# Mutating a nanobody against an HTH marR-type protein

The target is an HTH marR-type domain-containing protein from Sphingomonadales.

Target sequence: MRLVKSQSDDVFLTQLDALTFRFEDVPRLLRRTIDTALDGNDLSRTQWRLLAYALREEGMTQTELARCLELERAGVGQAIDALERKQLLERTKAPGDRRVWRIVPTDKARQLVPELRETINEVYEQMFDGFLDTEVETLHGFLDRIMINLGD

Starting nanobody, numbered sequentially along its chain: QVQLVESGGGPVEAGGSLRLSCAASGRRLYLYELAWFRQAPGKEREFLSVLSSFDGTTSIADSVKGRFTMSRDPAKITVYLQMNGLKPEDTAVYYCAAALFYSRNPDYRKQYVTDWGQGTQVTVSS

Backbone model:
Amino acid sequence: MRLVKSQSDDVFLTQLDALTFRFEDVPRLLRRTIDTALDGNDLSRTQWRLLAYALREEGMTQTELARCLELERAGVGQAIDALERKQLLERTKAPGDRRVWRIVPTDKARQLVPELRETINEVYEQMFDGFLDTEVETLHGFLDRIMINLGD
Amino acid sequence: QVQLVESGGGPVEAGGSLRLSCAASGRRLYLYELAWFRQAPGKEREFLSVLSSFDGTTSIADSVKGRFTMSRDPAKITVYLQMNGLKPEDTAVYYCAAALFYSRNPDYRKQYVTDWGQGTQVTVSS
């Protein structure tokens, strides 16, 4: 691929390219850090996210969970299977429709909530070490503005 | 730990309005969800409202739906409870609460509270 010359020097990558690459790098590093932190609980990041949604709103269907997670139904199904084998979720039948399974957290899952929350919060404390609370709020606002500009 | 200071309570006539404030301070405030509870004499604390920082949705107790509205000022890490159409049954101590996790299941909302404010008294007279 041929590099395009710039007006100041023969540089393909600009300062804004470097900034946007950080937008791609930070989520990757965060996912890796969360995955490492969750190893002690034998959970993947996807499993943690699914469990968190199920604990937040009990009785969602697999389709509803897939929408929340923005994942394919097959991948969500695999995560539900794994969490069910770990006795953290149960599939229950909807009262009015035997073909619809609803996902409910177990008491074992509810007992894990404080530990999981602490594990994830330690990652966030590492991520934002040295930040003021107002700086975190400002960053959130900047990201919201970028999201609006790019697609909604 | 999170410190929570409620304000804005007091006496009010039936049909009136009050706006409660909860100012949060402490370390890593962005890790917490802030919620409102109340406790009438001789009763357990009752969940009223939480505004989810995750998706901006509000959960509000049926007993106060349509009369109470929760809002947040993100610049000050402050939450508000606007109370309209107050009734004598609303007389209670109102508490701000901080939780590390939010659940829409009412049976588990209080379970995840880690810090409570001292409360502010609301007294509604006829």

Every structure and effect described here is predicted, and none comes from a binding measurement.

## CDR2 and its neighbouring loops

The CDR2 mutation G56R is likely to benefit binding relative to the starting design. Glycine has no steady contact with the target, whereas arginine forms salt bridges with target E137 and D144 and lies against H140, hydrogen-bonding to it. A long, positive side chain plausibly suits this acidic stretch of helix. Although binder Y30 loses contact with target F128, this variant becomes the working design.

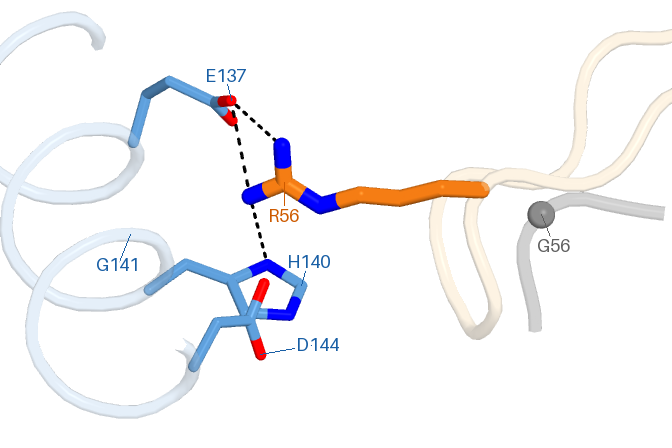
G56R beside target E137, H140 and D144, with the old side chain in gray, the new one in orange and target residues in blue. Dashes in these pictures mark polar contacts in a single prediction; only those that persist from model to model count as bonds in the text.

The predicted outcome of N105Y with Y112I, both in CDR3, is a large loss of binding. In the working design, N105 hydrogen-bonds to target E58, while Y112 touches target V113 and hydrogen-bonds to the backbone of R110. The variant cannot be placed reliably on the target, so the effects of enlarging one side chain and shrinking the other remain unresolved.

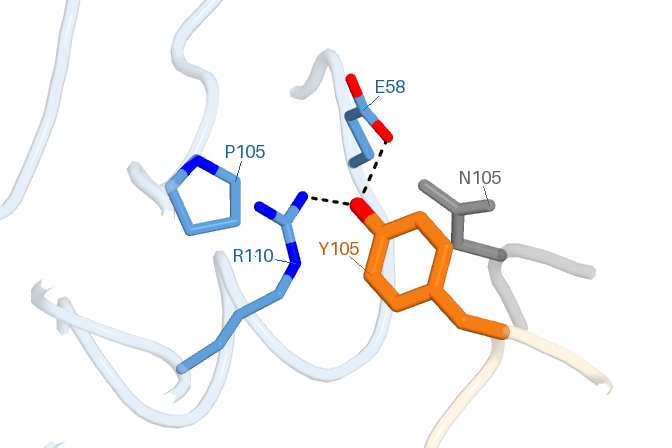
N105Y near target E58, P105 and R110.

Comparing Y30H, R56G and Y112F together with the working design, the predicted advantage goes to the working design. The mutations alter the CDR1 ring that meets target D133 and V136, remove the new arginine and take the hydroxyl off Y112. No dependable binding geometry emerges, so the loss cannot be traced to any one of them.

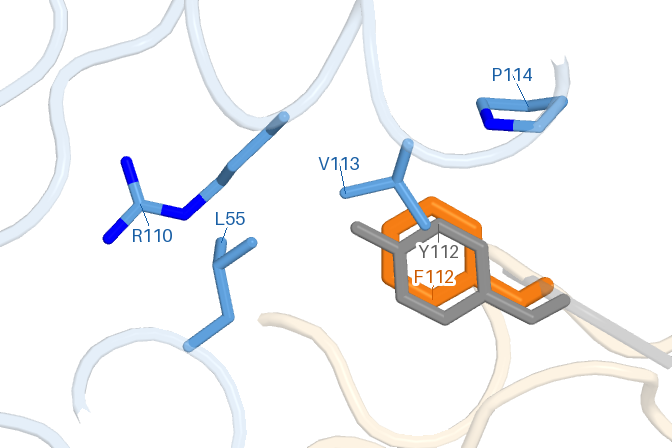
Y112F near target L55, R110, V113 and P114.

With L31R, D55E and Y108D, modelled binding is greatly diminished. In the working design, L31 rests against target N121, Y124 and E125, D55 pairs with the target's R56, and Y108 leans on target R110. Putting charges in place of leucine and tyrosine may disrupt packing, but the variant's position is too uncertain to tell.

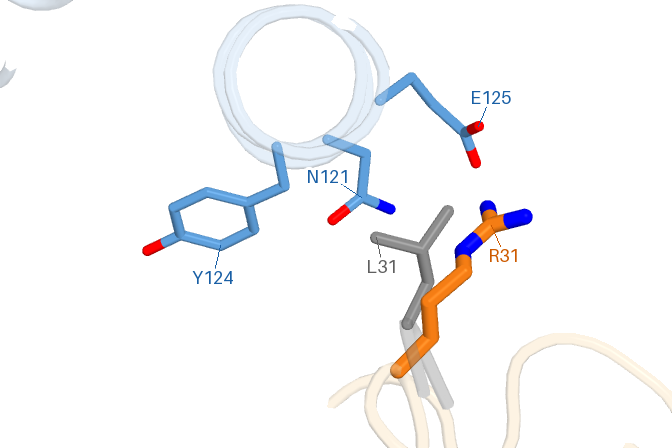
L31R near target N121, Y124 and E125.

## CDR3 and the surface around target R56

Predicted affinity after L100V and S103T, both in CDR3, stands above that of the working design. V100 keeps leucine's contact with target R117 and adds a hydrogen bond to it through the binder's backbone. T103 retains serine's hydrogen bond to the backbone of target L55, and binder Y102 now meets the target's R56. Both new side chains branch close to the backbone, which may steady the loop, though neither is tested alone. The pair is carried forward.

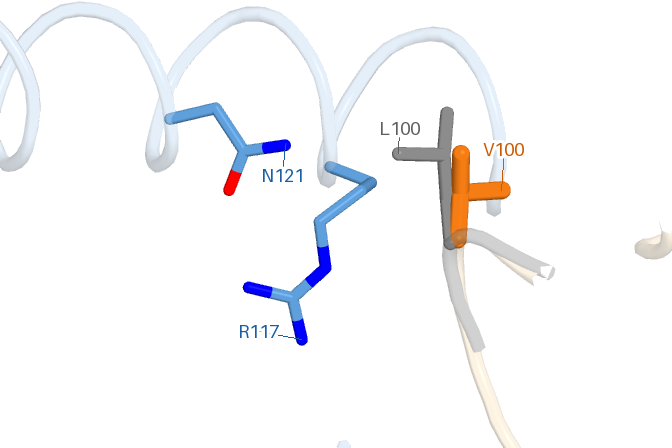
L100V beside target R117 and N121.

Together, L29F, S52D and R109F are likely to improve binding over the working design. In CDR1, F29 trades a backbone hydrogen bond to target D133 for ring contact with D133 and E137. In CDR2, D52 turns serine's hydrogen bond with the target's R56 into a salt bridge, a natural match of charges. CDR3 position 109 has no steady contact before or after.

Elsewhere, binder R27 gains a salt bridge to target E118, L31 a backbone hydrogen bond to target N121, and T103 a hydrogen bond to the backbone of target R56. Binder N105 leaves target E58, and L31 leaves target Y124. The credit cannot be divided, and all three mutations enter the working design.

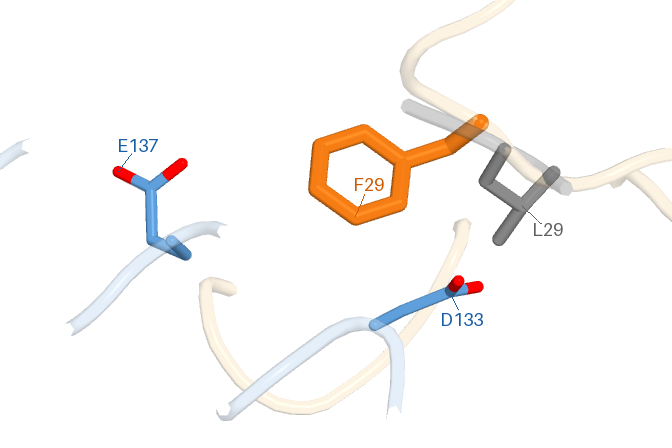
L29F beside target D133 and E137.

The computed outcome of R56G on its own is a loss of binding. Glycine gives up the arginine's hold on target H140 and D144. The salt bridge from framework R72 to target E137 also disappears, as does the backbone bond from binder L31 to target N121. Together with the first variant, this reversal supports a real contribution from the binder's arginine in the models.

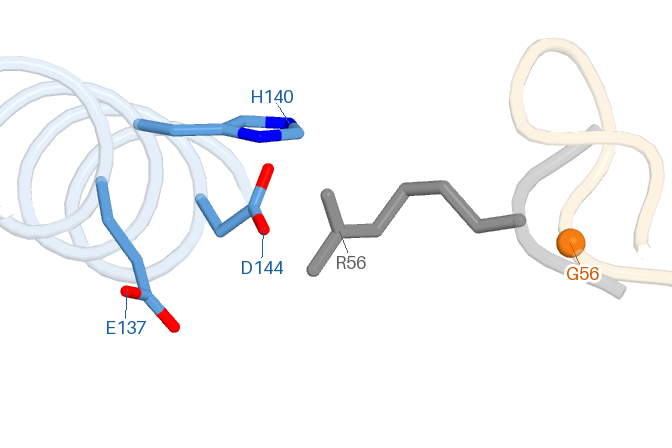
R56G near target E137, H140 and D144.

Against the variant with Y108A and Y112W, the working design has the predicted advantage. Alanine loses the tyrosine's contacts with target E58 and R110. The larger W112 reaches target R110 as well as V113, and binder Y30 gains a hydrogen bond to target E137. These additions may not repay the missing ring at 108, although tryptophan could carry a cost of its own.

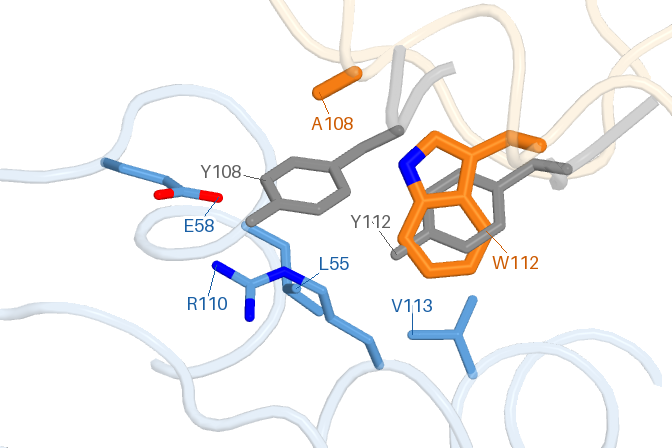
Y108A and Y112W near target L55, E58, R110 and V113.

## CDR1 and the stretch from target E118 to E137

With R27K and L31I, predicted binding is diminished. R27 forms salt bridges with target E118 and E125, but lysine holds neither despite having the same charge. Isoleucine still touches target N121, yet loses the backbone hydrogen bond to it and the contact with E125. Even conservative mutations can change a fit, perhaps here because lysine lacks arginine's broad charged tip and isoleucine branches earlier than leucine.

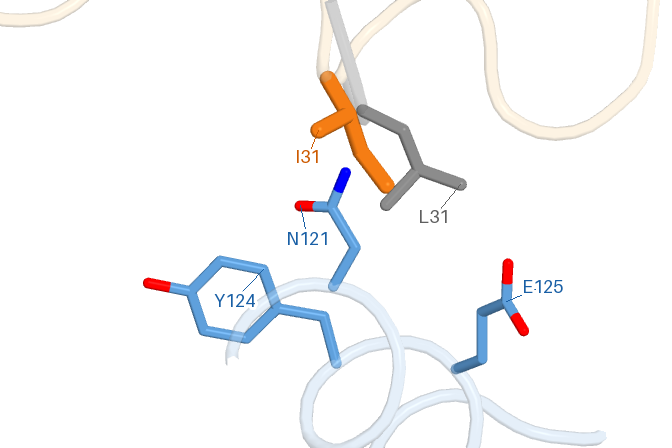
L31I beside target N121, Y124 and E125.

Modelled affinity after R28H, D52H and F54Y stands far below that of the working design. R28 pairs with target D133 and hydrogen-bonds to the backbone of F131, whereas histidine only grazes D133. H52 keeps a hydrogen bond to the target's R56 but no salt bridge, and binder D55 loses its salt bridge there too. Y54 leaves target Y53 and R56, which phenylalanine touches. Weakening CDR1 and CDR2 at once may explain the size of the drop.

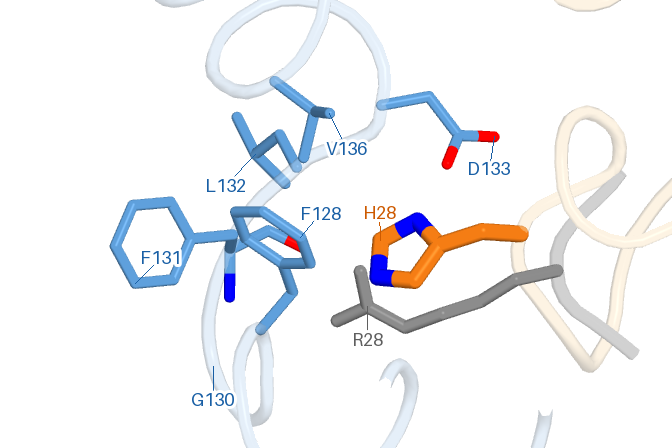
R28H near target F128, F131, L132 and D133.

The combination of Y30T, L31N and R56S is likely to harm binding. Threonine loses the ring's contacts with target F128 and V136 and merely brushes D133. Asparagine keeps only a contact with target N121, and serine holds neither H140 nor D144. Losing the arginine is already unfavorable alone, so this variant says little about the separate cost of the CDR1 mutations.

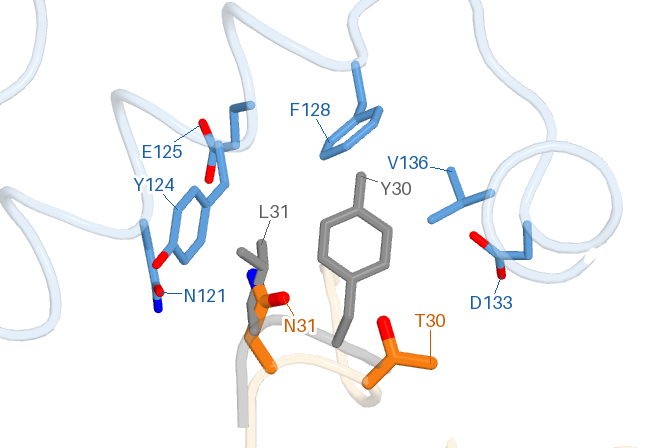
Y30T and L31N near target N121, Y124, E125, F128 and V136.

The expected outcome of R27N, F29S and Y108F is weaker binding. Neither N27 nor S29 holds the target steadily, and binder R28 shifts from target F131 and D133 to E125. F108 keeps tyrosine's contacts with target E58 and R110. The contacts therefore point toward CDR1, without showing that the hydroxyl at 108 is dispensable.

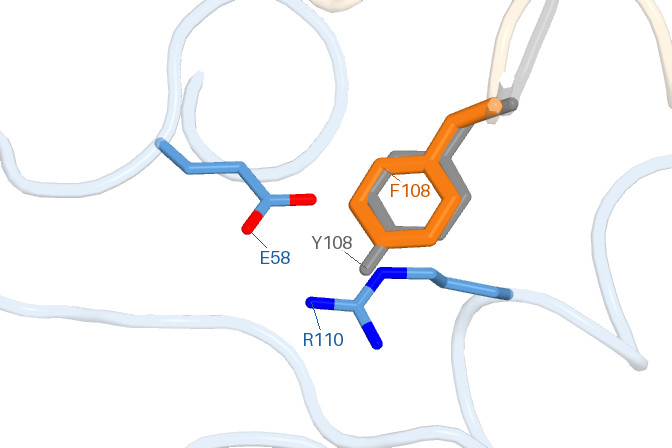
Y108F beside target E58 and R110.

Between the working design and a variant with Y30I, R56G and Y102F, the predictions favor the working design. Isoleucine reaches target V136 but not F128, and glycine again abandons H140 and D144. F102 lies against the target's R56 as tyrosine does. The missing binder arginine could account for the decline, leaving the other mutations hard to judge.

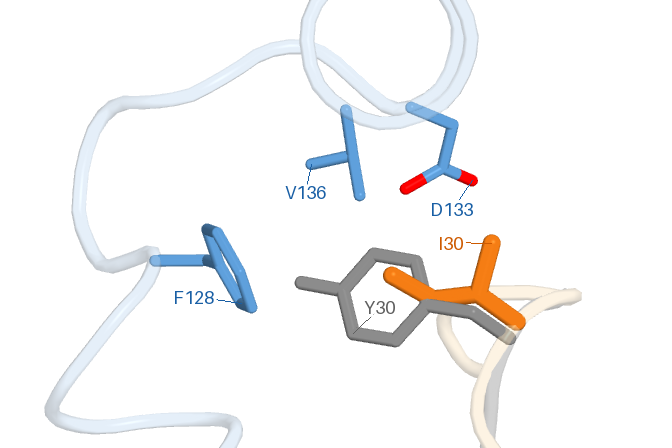
Y30I near target F128, D133 and V136.

With R28N alone, computed binding is reduced. Asparagine hydrogen-bonds to target E125 in place of arginine's links to D133 and the F131 backbone. Binder R27 also loses target E118, and L31 loses its backbone bond to target N121. Arginine's length and charge appear to help seat the whole loop.

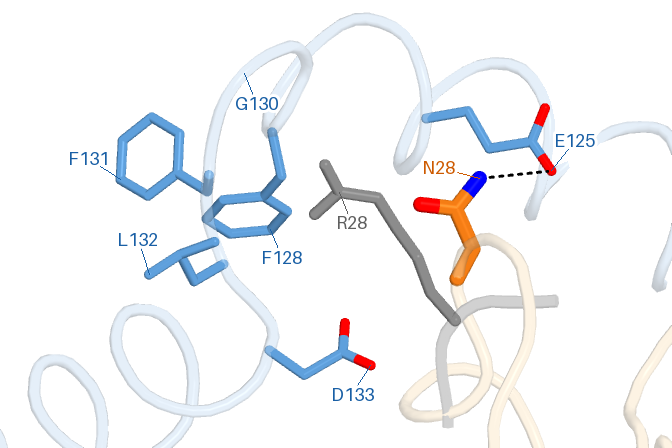
R28N near target E125, F128, F131 and D133.

Predicted affinity after L31W stands below that of the working design. Tryptophan touches target Y124 as well as N121 and E125, but the backbone hydrogen bond to N121 is gone, as is the salt bridge from binder R27 to target E118. Like isoleucine and asparagine before it, tryptophan fails to keep that backbone bond, suggesting that leucine's particular shape matters more than added bulk.

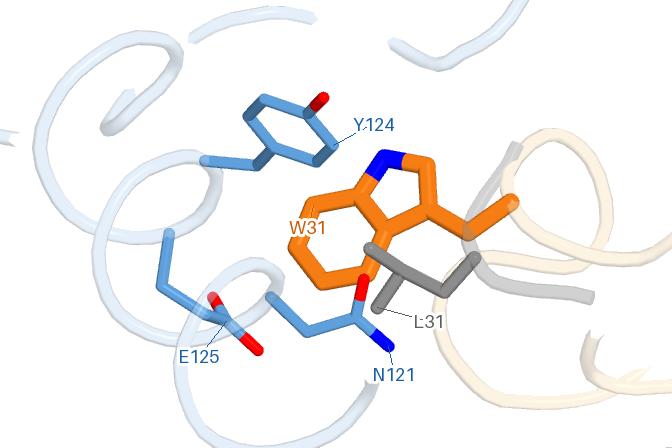
L31W beside target N121, Y124 and E125.

## Contacts across the CDR loops

D52Y with V100N is likely to be detrimental to binding. Tyrosine lies against the target's R56 but cannot form aspartate's salt bridge, and binder F54 loses target Y53 and R56. N100 keeps valine's contacts with target R117 and adds a hydrogen bond to the backbone of P114. Disruption of CDR2 is a plausible cause, though the mutations are not separated.

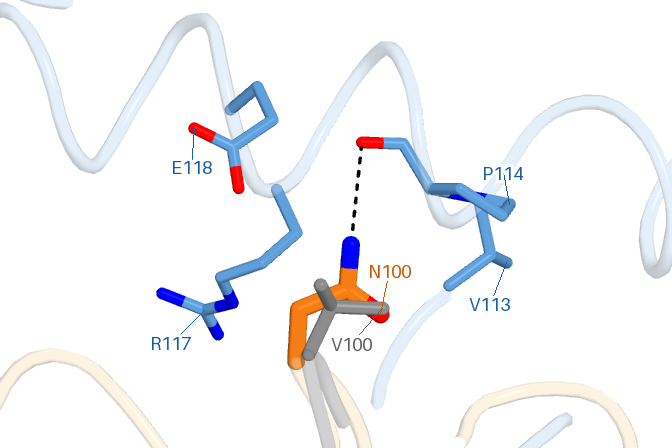
V100N near target V113, P114, R117 and E118.

The predicted outcome of Y102R is a loss of binding. Tyrosine rests against the target's R56, while the new arginine scarcely reaches it. A ring can lie along an arginine side chain, whereas another positive charge probably finds that position unfavorable. New contacts from binder L31 to target Y124 and from binder P74 to target E137 do not appear to compensate.

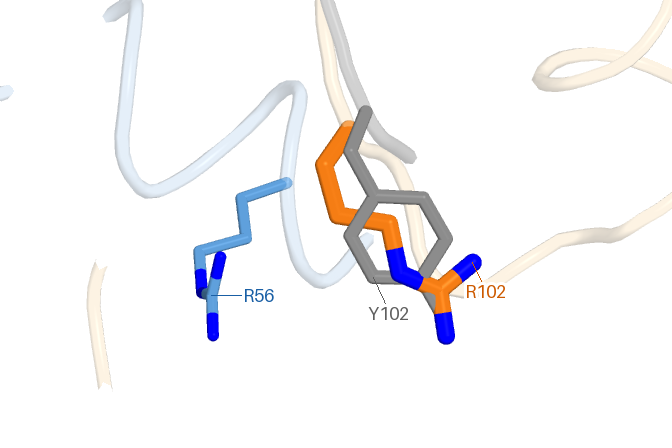
Y102R beside target R56.

Comparing R28Y with the working design, the predicted advantage stays with the working design. Tyrosine leans on target E125 and its backbone hydrogen-bonds to D133, but the salt bridge and the bond to F131 are lost. As with R28N, binder R27 releases target E118 and L31 loses its backbone bond to target N121. Histidine, asparagine and tyrosine all fail to reproduce arginine's contacts here.

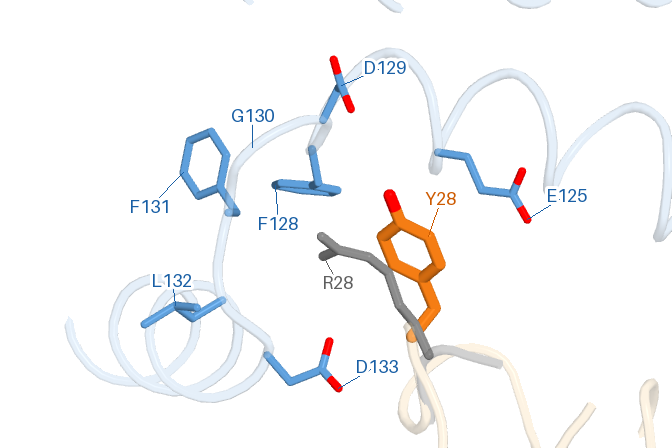
R28Y near target E125, F128, F131 and D133.

## What the target wants from a binder

The best design overall carries L29F, S52D, G56R, L100V, S103T and R109F. It is predicted to bind far better than the starting nanobody, with moderate confidence in the modelled interface.

Final sequence: QVQLVESGGGPVEAGGSLRLSCAASGRRFYLYELAWFRQAPGKEREFLSVLDSFDRTTSIADSVKGRFTMSRDPAKITVYLQMNGLKPEDTAVYYCAAAVFYTRNPDYFKQYVTDWGQGTQVTVSS

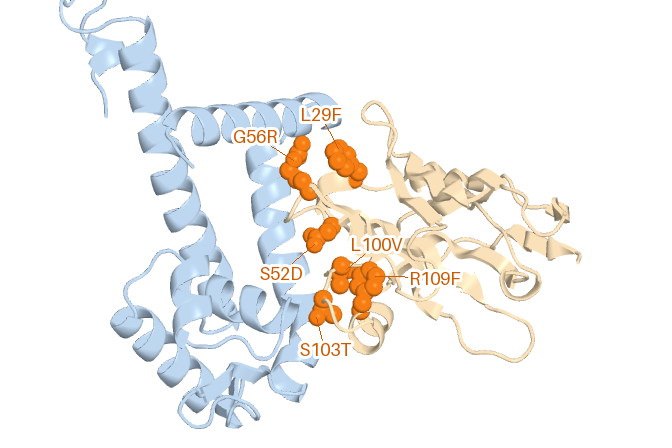
The whole final complex, with the target in pale blue, the binder in pale orange and side chains that differ from the start as orange spheres.

The predictions favor arginines facing the target's acidic surface: binder R56 at H140 and D144, R28 at D133 and the F131 backbone, and R27 at E118 and E125. Single mutations support the first two, while R27 changes only in combinations. Between these sites, the models favor leucine at binder position 31 against target N121, and retain rings at 29 and 30 against target D133, E137, F128 and V136.

The target's own R56 calls for acids and rings. Binder D52 and D55 pair with its charge, while F54, F101 and Y102 lie against it. Nearby, the favored CDR3 has a compact V100 at target R117, T103 bonding to the backbone of target L55 and R56, and aromatic side chains at 108 and 112 by target R110 and V113. Binder R104 and R72 pair with target E57 and E137, respectively, but they and F101 are never varied.

The predictions argue against replacing the binder's arginines at 28 and 56, enlarging L31 to tryptophan, or putting a positive charge at 102. With less certainty, they also disfavor removing the acid at 52 or the ring at 108. New contacts are a poor guide when they come at the expense of these salt bridges and backbone hydrogen bonds.